Sequence changes in a designed minibinder against a HesB family protein

The target was a HesB family protein from Clostridiaceae, and the sequence studied may be only one domain of it. Proteins of this family are generally associated with the assembly of iron–sulfur clusters. The target sequence was: METTKKEVLTLSEGAYNEFKSFLASNNVTDSNIRISLAGYACSGPRFGLMVDAPGAEDLVATVNDINFIVEKNLYEEFEGFQILSSEENFGQGMVLRPNKVDDSAGGCSSCSGC

The site combined several β-strands with a helix and neighboring loops. Much of it was greasy: Phe19, Phe22 and Leu23 on the helix, and Ile33, Leu37, Ala38, Leu49, Met50, Val51, Val95 and Leu96 on the strands. Polar and charged groups, including Arg34, Ser36, Arg46 and Asp52, lay among them.

The binder was a minibinder of 89 residues, and its starting sequence was: SPYRRFERIFSDFFREIRRVLRRRKRRLEEGGEDEARFTVLFFLYDDDGGPLLGAVRVTIRRGKDSVDELLEEIKRKMRRKAEEFERRQ

Predicted complex (target, then binder):
Amino acid sequence: METTKKEVLTLSEGAYNEFKSFLASNNVTDSNIRISLAGYACSGPRFGLMVDAPGAEDLVATVNDINFIVEKNLYEEFEGFQILSSEENFGQGMVLRPNKVDDSAGGCSSCSGC
Amino acid sequence: SPYRRFERIFSDFFREIRRVLRRRKRRLEEGGEDEARFTVLFFLYDDDGGPLLGAVRVTIRRGKDSVDELLEEIKRKMRRKAEEFERRQ
Repeated sequence: METTKKEVLTLSEGAYNEFKSFLASNNVTDSNIRISLAGYACSGPRFGLMVDAPGAEDLVATVNDINFIVEKNLYEEFEGFQILSSEENFGQGMVLRPNKVDDSAGGCSSCSGC
Repeated sequence: SPYRRFERIFSDFFREIRRVLRRRKRRLEEGGEDEARFTVLFFLYDDDGGPLLGAVRVTIRRGKDSVDELLEEIKRKMRRKAEEFERRQ
């Protein structure tokens, strides 16, 4: 009803096909996939997935037969997500990335623990 | 130890899994079913761009397993998957 539709998740046709292959190879037949924060590496946040159902505080992005679920607070922090195919990730494997990254942080001149 | 490296990377994930497990156990009680499956999918990569993707599953049974027991089972299964992937490379 309101002014703007949100893009919660984007992925190319190739990324979708690769993700479906991943689900099939692991015998995952469920269509409701939640994205959650998994932790932080030196290069930034990492995300994990769970089979779950959407609740009142979730946004849902449907891509063909898959419902991607993102909690509203997570969306507000990272402004959505993208899944890249292995090809799009330079042959390094399929990856899940946030849309928002620190746009001014390039220099970690005093980073400790890296 | 591969387990220690894995756990260090995904510390927030295990906290989120615990939250979801509590919610899933509650819904199981409300829904009338005796058990439900819970599936975790993970991307295992570090700054080297490791390509490991995997899935593990546990069964949540009404009145049986604690959240902590289920979480430990998930961790054990995730570690095993990561070690298997590492050996194949």

In the starting model, the binder's first helix placed Phe10, Asp12 and Phe13 along target residues Leu37 to Gly39, while Arg23 formed a salt bridge with target Asp52. The first binder strand ran beside target residues Leu49 to Val51, and Phe43 on that strand reached Met94 and Leu96. Leu53, Ala55 and Arg57 on the second strand faced the target's helix and the loop after it. All structures and outcomes described here were computed at the modelled interface, not measured. Each candidate was compared with the parent sequence, meaning the best design up to that point.

The first candidate carried p.Asp12Leu on the helix and p.Phe43Trp on the first strand, and its predicted binding was stronger. Leu12 kept the backbone hydrogen bond to target Ala38 and touched Ala38 and Tyr40 in addition to Leu37 and Gly39. Trp43 stayed against Leu49 and Leu96, reached Val95, and its side chain hydrogen-bonded to the backbone of Met94. Replacing a charged side chain with a greasy one beside Leu37 and Ala38 probably helped, although the pair was not separated here. Both substitutions entered the parent sequence.

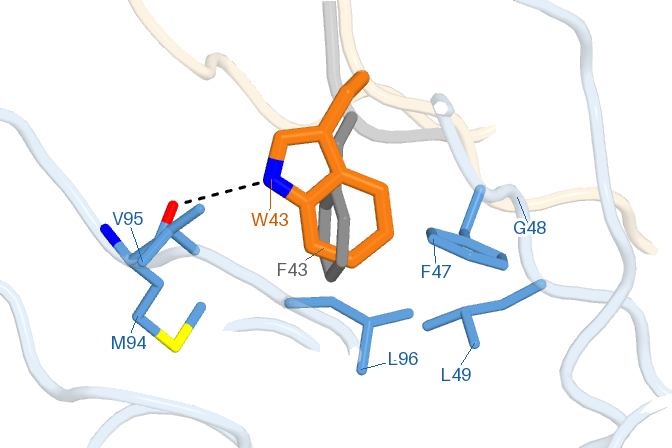
Close-up of p.Phe43Trp, with the old side chain in gray, the new one in orange and target residues including Leu49, Met94, Val95 and Leu96 in blue. Throughout, dashed lines are the polar contacts of just the one model drawn; only those that persist from model to model count as bonds in the text.

The next candidate changed one helix residue, p.Phe13Leu, and computed binding went down. Phe13 had rested against target Ser36, Ala38, Gly48 and Met50; Leu13 kept only the Ala38 contact and the backbone hydrogen bond there. The smaller side chain presumably covered less of the surface. The parent sequence was unchanged.

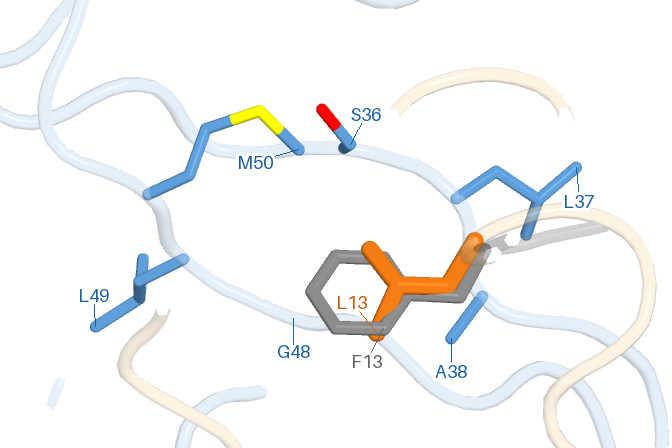
Close-up of p.Phe13Leu near target residues Ser36, Ala38, Gly48 and Met50.

A candidate with p.Phe10His, p.Glu16Asn and p.Ile17Val on the helix and p.Leu53Arg on the second strand followed, and its predicted binding was weaker. His10 still met target Ala38, and Val17, like Ile17, only grazed Met50. Asn16 exchanged contact with Ser36 for a side-chain hydrogen bond to the backbone of Leu37. Arg53 touched both Phe22 and Met94, but a charged group against such greasy neighbors may have been costly. The four effects could not be separated, and the parent sequence stood.

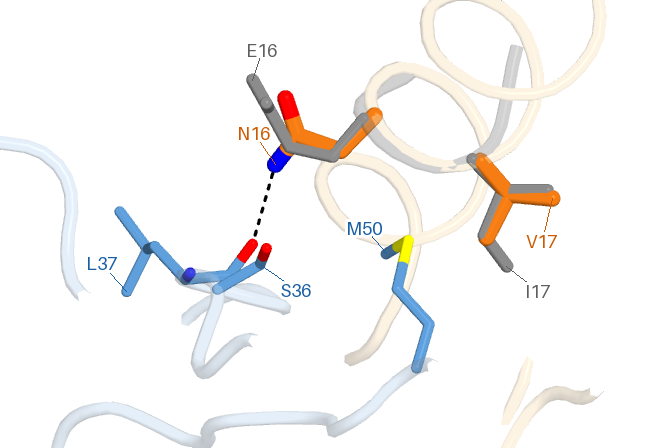
Close-up of p.Glu16Asn and p.Ile17Val near target residues Ser36, Leu37 and Met50.

Another candidate combined p.Leu12Trp, p.Val40Trp, p.Trp43Met and p.Leu53Trp, and computed binding fell sharply. Trp12 made only marginal contact with target Leu37, Ala38 and Gly39, and the backbone hydrogen bond at Ala38 disappeared. Met43 kept Leu96 but lost the hydrogen bond to Met94. Trp40 and Trp53 gained contacts, with Met50 and with Leu49, Met94 and Val95 respectively, yet these did not compensate. The bulk of tryptophan may not have fitted at position 12. The parent sequence was retained.

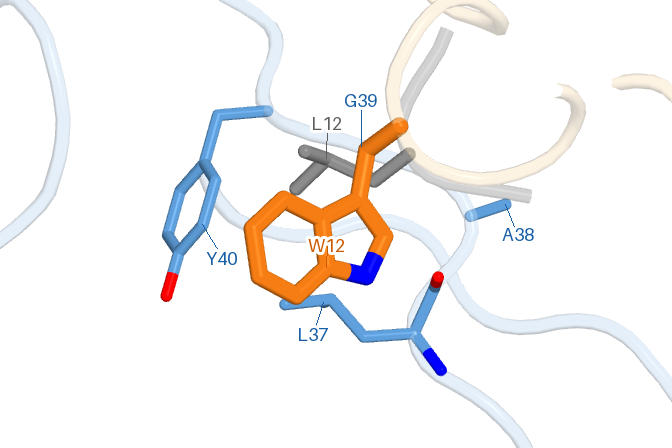
Close-up of p.Leu12Trp near target residues Leu37, Ala38, Gly39 and Tyr40.

The single substitution p.Leu41Met, on the first strand, was tested next, and predicted binding became stronger. Both side chains met target Phe22 and Leu49, and the backbone hydrogen bond to Leu49 persisted, but Met41 also reached Ile33. Methionine's longer, flexible and still greasy side chain probably suited this pocket. Met41 was carried forward.

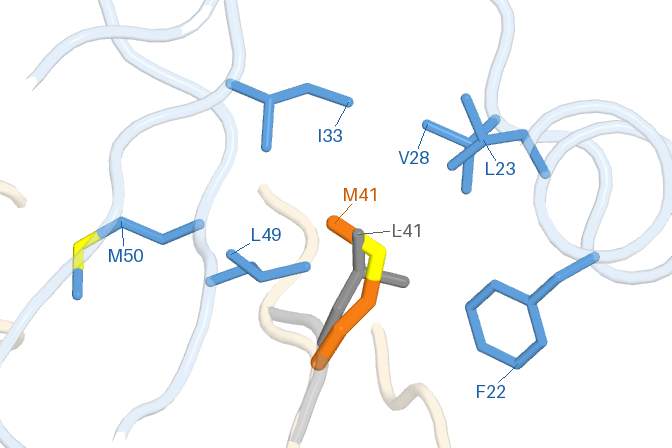
Close-up of p.Leu41Met near target residues Phe22, Ile33 and Leu49.

With p.Arg5Asn and p.Arg23Lys, both on the helix, computed binding was essentially unchanged. Residue 5 had no steady contact with the target before or after. Lys23 preserved the salt bridge to target Asp52, stayed near the like-charged Arg34, and added a side-chain hydrogen bond to the backbone of Ala53. Conserving the positive charge probably accounts for the small effect. The parent sequence was kept.

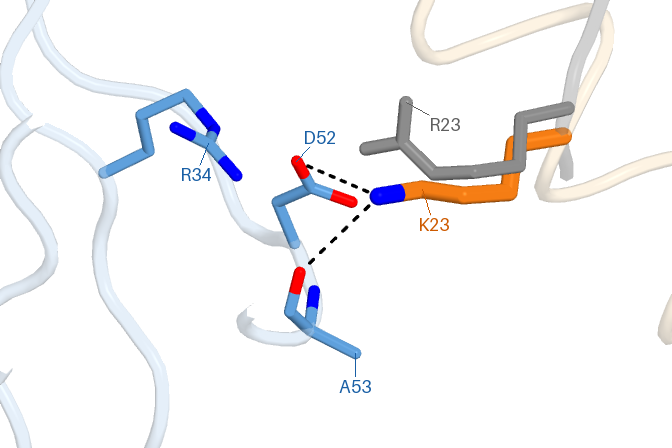
Close-up of p.Arg23Lys near target residues Arg34, Asp52 and Ala53.

The helix substitution p.Glu16Asp, made alone, also left predicted binding about level. Glu16 had lain against target Ser36, close to the like-charged Glu71; Asp16 instead hydrogen-bonded to Ser36. The two residues share a negative charge, which may be why so little changed. The parent sequence remained as it was.

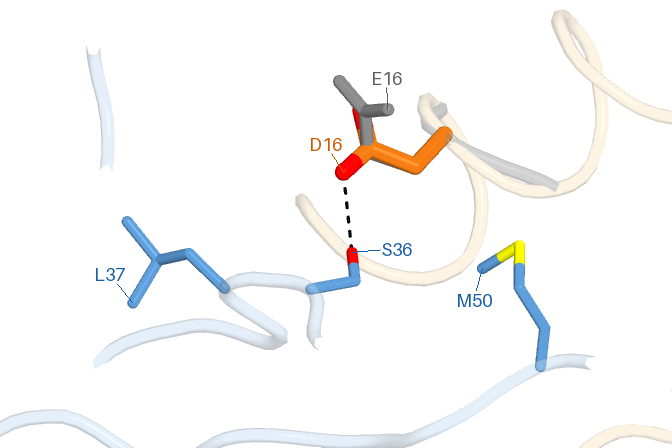
Close-up of p.Glu16Asp near target residues Ser36, Leu37 and Met50.

A candidate bearing p.Ser11Val and p.Phe13Asn on the helix, with p.Ala55Tyr and p.Arg57Lys on the second strand, showed a large drop in computed binding. The model gave no dependable placement of the binder, so the new contacts could not be read. In the parent, Phe13 had covered Ala38, Gly48 and Met50 of the target, and polar asparagine was probably a poor substitute. The other three changes may also have contributed, and none was adopted.

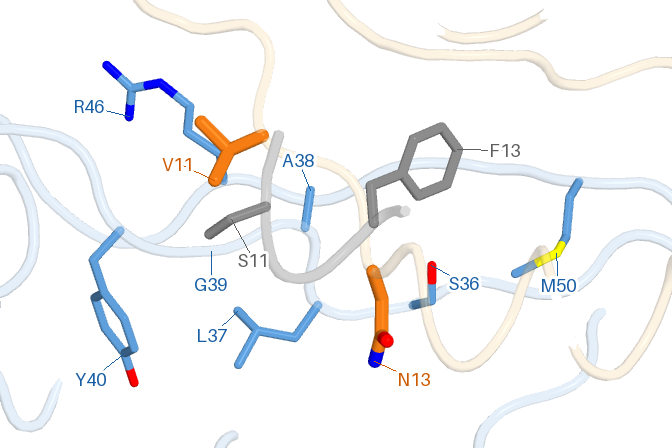
Close-up of p.Ser11Val and p.Phe13Asn near target residues Ser36, Ala38 and Met50.

Four substitutions were then combined: p.Leu12Val and p.Glu16Asp on the helix, p.Tyr45Ile on the first strand and p.Ala55Tyr on the second. Predicted binding was far weaker. Val12 kept Leu37 and the backbone hydrogen bond to Ala38 but lost its other contacts with the target, perhaps because its side chain is shorter. Ile45 still met Arg46, and Tyr55 still met Phe22 and Asn26. Asp16 had been neutral alone, and the contacts do not fully explain so large a fall. The parent sequence was unaltered.

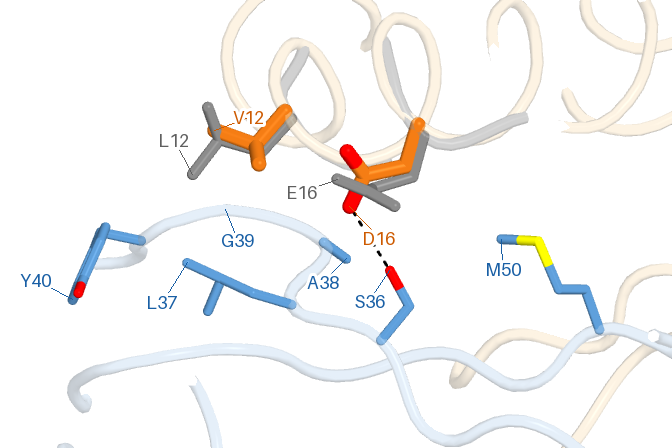
Close-up of p.Leu12Val and p.Glu16Asp near target residues Ser36, Leu37, Ala38 and Tyr40.

The single substitution p.Trp43Phe restored the starting residue on the first strand, and computed binding went down. Phe43 still touched target Leu49, Val95 and Leu96 but lost Phe47 and the hydrogen bond to the backbone of Met94. Phenylalanine is aromatic but cannot form that side-chain hydrogen bond, a likely reason for the loss. This isolated a predicted benefit of tryptophan, and Trp43 stayed in the parent sequence.

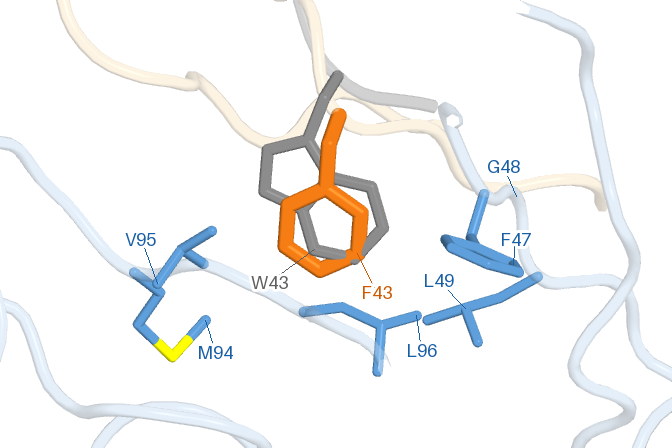
Close-up of p.Trp43Phe near target residues Phe47, Leu49, Met94, Val95 and Leu96.

When p.Phe10Met on the helix was joined with p.Met41Arg on the first strand, predicted binding became far weaker. Again the binder had no reliable modelled position. Met41 had occupied a greasy setting formed by target Phe22, Ile33 and Leu49, where arginine's charge was probably unwelcome. The share due to Met10 is unknown, and the parent sequence stood.

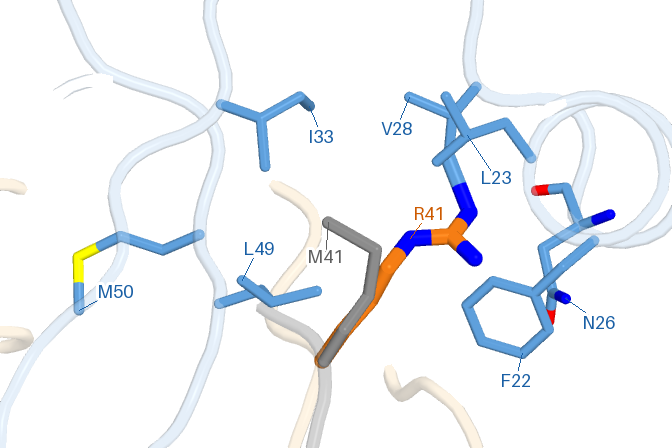
Close-up of p.Met41Arg near target residues Phe22, Ile33 and Leu49.

The following candidate had p.Leu12Glu and p.Arg23Lys on the helix and p.Arg37Ala and p.Phe38Pro on the first strand; its computed binding was down. Glu12 kept most of its neighbors and the backbone hydrogen bond to Ala38 but lost Tyr40. Lys23 no longer held target Asp52, though binder Arg24 formed a salt bridge there instead. Residue 37 lost a marginal contact with Thr29. Pro38 lost Phe38's contact with Met50, and that missing aromatic surface may have mattered. No single change could be blamed, and the parent sequence was kept.

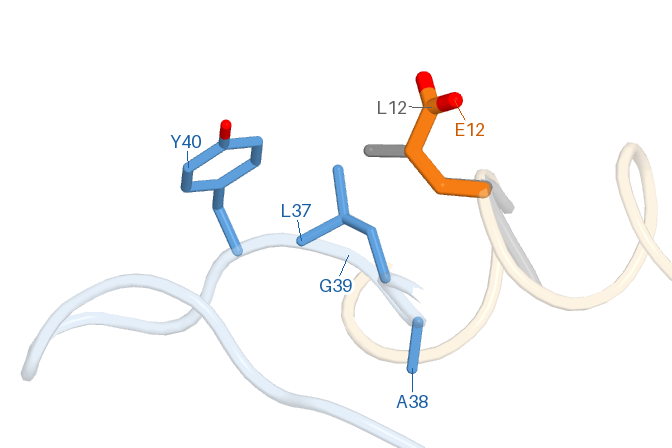
Close-up of p.Leu12Glu near target residues Leu37, Ala38, Gly39 and Tyr40.

Next came p.Ile9Glu on the helix, p.Thr39Asn on the first strand, and p.Gly50Asn and p.Gly54His on the second, together giving stronger predicted binding. Asn39 kept the backbone hydrogen bond to target Val51 and touched both Val51 and Val28. Asn50 settled on Gln92, which glycine had only grazed. Residues 9 and 54 remained at the margins, and Arg24 and Arg57 lost their side-chain hydrogen bonds to the target's backbone. The added side-chain surface at 39 and 50 may have outweighed those losses, but the contributions were not separated. All four substitutions joined the parent sequence.

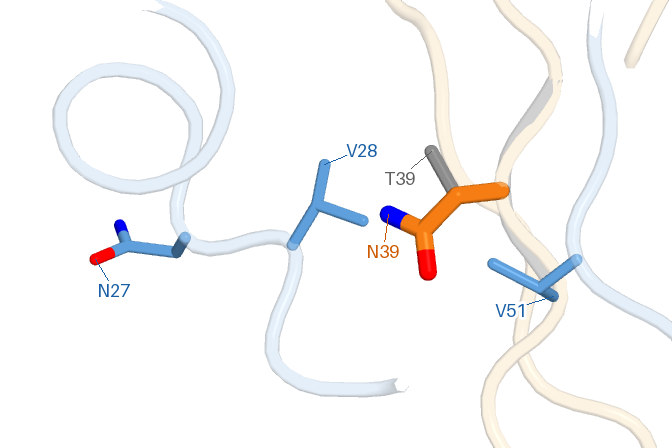
Close-up of p.Thr39Asn near target residues Asn27, Val28 and Val51.

In this new parent, p.Phe13Leu was tried again on its own, and computed binding barely moved, whereas it had fallen in the earlier background. Leu13 gave up target Ser36, Leu49 and Met50 but retained Ala38 and Gly48, with backbone hydrogen bonds to Leu37 and Ala38. The retained Gly48 contact may have softened the change, though the contacts do not settle the matter. The parent sequence was unchanged.

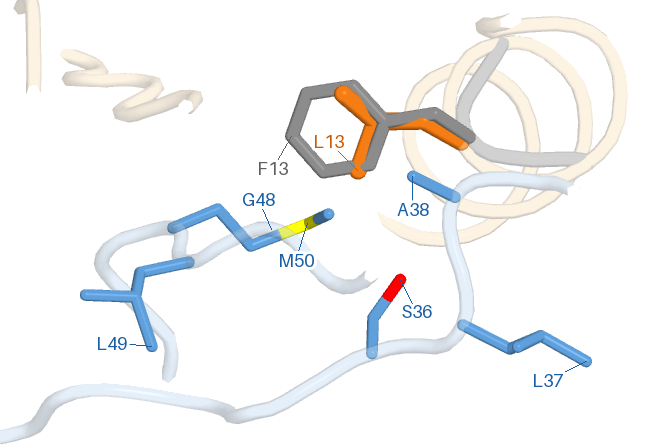
Close-up of p.Phe13Leu near target residues Ser36, Leu37, Ala38, Gly48 and Met50.

A candidate pairing p.Phe13Met on the helix with p.Asn39Tyr on the first strand had predicted binding on a par with the parent. Met13 lost only Ser36 among its target contacts. Tyr39 added contact with Asn27 and a side-chain hydrogen bond to its backbone, while binder Phe38 lost Val51 and Met41 lost Val28. These gains and losses may have balanced. Neither substitution was adopted.

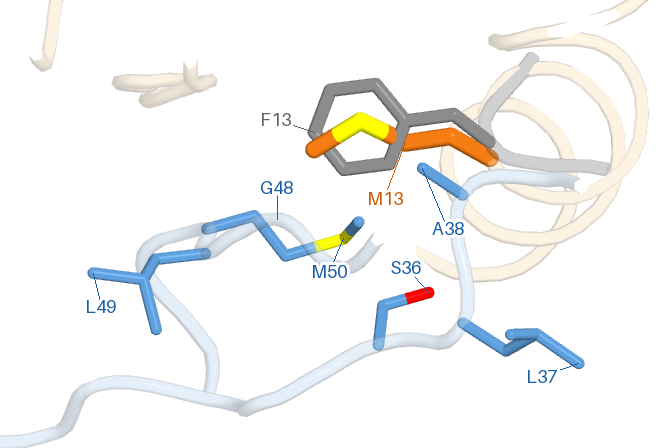
Close-up of p.Phe13Met near target residues Ala38, Gly48, Leu49 and Met50.

The substitution p.Pro2Phe, near the start of the helix, made no appreciable difference to computed binding. Neither residue had a steady contact with the target, which probably explains the result. The parent sequence was retained.

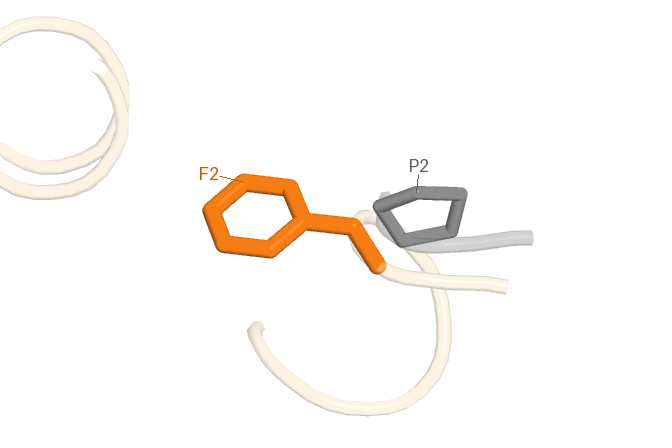
Close-up of p.Pro2Phe, with no target residue close enough to be drawn.

With p.Arg24Leu on the helix and p.Asn39Tyr on the first strand, predicted binding again stayed level. Arg24 had made only marginal contact near target Asp30, Val51, Asp52 and Ala53, so losing its charge probably cost little. Tyr39 repeated its hydrogen bond to the Asn27 backbone. The parent sequence stood.

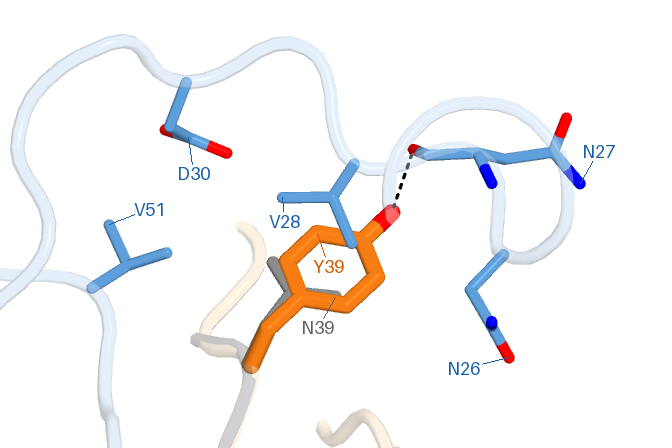
Close-up of p.Asn39Tyr near target residues Asn27, Val28 and Val51.

The pair p.Arg27His, on the helix, and p.His54Glu, on the second strand, likewise left computed binding much the same. Arg27 had only skirted target Asp52 and Ala53, and His27 had no steady contact; residue 54 grazed Phe22 in either form. Such peripheral positions probably had little influence. The parent sequence did not change.

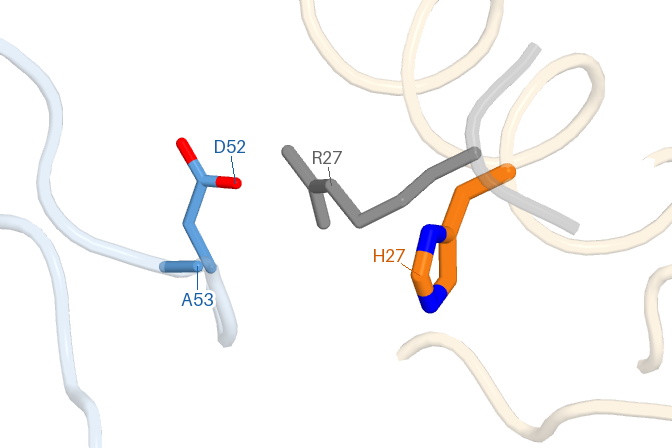
Close-up of p.Arg27His near target residues Asp52 and Ala53.

The candidate with p.Val20Pro, on the helix, had predicted binding close to the parent's. Pro20 still met target Met50 and Asp52, which may be why it was tolerated, although proline often disturbs helices. Nearby, binder Phe38 lost Met50 while Arg24 gained a salt bridge with Asp30. The substitution was not carried forward.

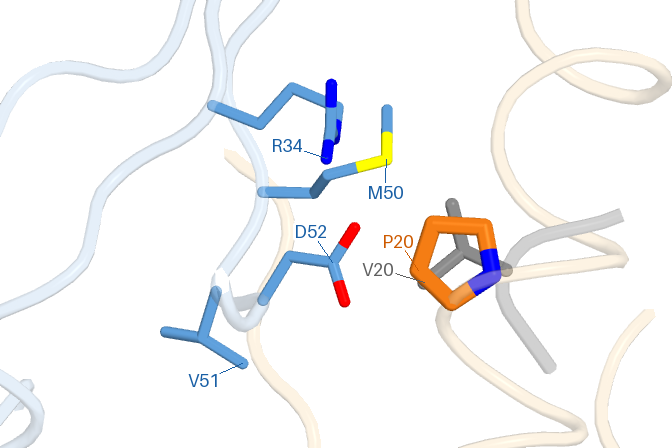
Close-up of p.Val20Pro near target residues Met50 and Asp52.

The best design overall was therefore the candidate that introduced Glu9, Asn39, Asn50 and His54 into a parent already carrying Leu12, Met41 and Trp43. Its predicted binding was far stronger than that of the starting design. Its sequence was: SPYRRFEREFSLFFREIRRVLRRRKRRLEEGGEDEARFNVMFWLYDDDGNPLLHAVRVTIRRGKDSVDELLEEIKRKMRRKAEEFERRQ

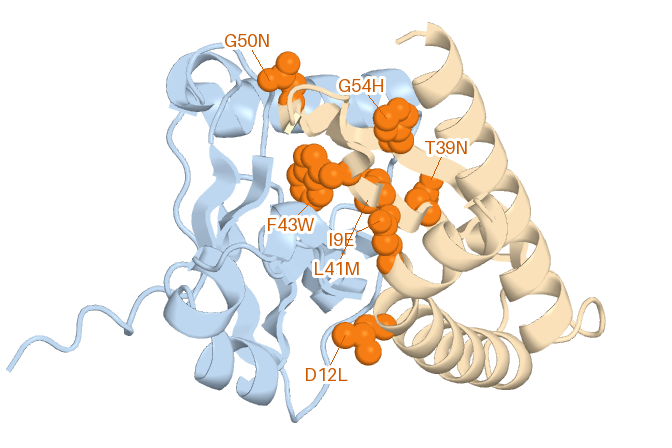
The whole final complex, with the target in pale blue, the binder in pale orange and the side chains that differ from the start shown as orange spheres.

Taken together, the predictions favor a binder that covers this target's greasy strands with well-fitted, uncharged side chains. The clearest evidence concerns two positions on the first strand. Position 43 favored tryptophan, which combines an aromatic surface for Leu49, Val95 and Leu96 with a hydrogen bond to the Met94 backbone. Position 41 favored methionine over leucine among Phe22, Ile33 and Leu49; arginine there accompanied a severe loss, but in a paired change.

On the helix, leucine appeared to suit position 12, against Leu37, Ala38 and Tyr40. Tryptophan, valine and glutamate all appeared there in weaker candidates, but always with other substitutions. Position 13 seemed to need a sizeable greasy side chain: leucine was costly in one background and neutral in another, methionine was tolerated beside a second change, and asparagine occurred in a candidate that failed to hold a predicted position. At position 23, a positive charge facing Asp52 is reasonable, and lysine could replace arginine without a predicted penalty in one pairing.

Asparagine at 39 and 50 may add useful contacts with Val28 and Gln92, although their benefit was seen only as part of a group, and tyrosine at 39 did no better. The predictions advise caution with arginine or tryptophan at 53, tyrosine at 55 and proline at 38, again without isolating any of them. Positions 2, 27 and 54, at or beyond the edge of the interface, offered little predicted return.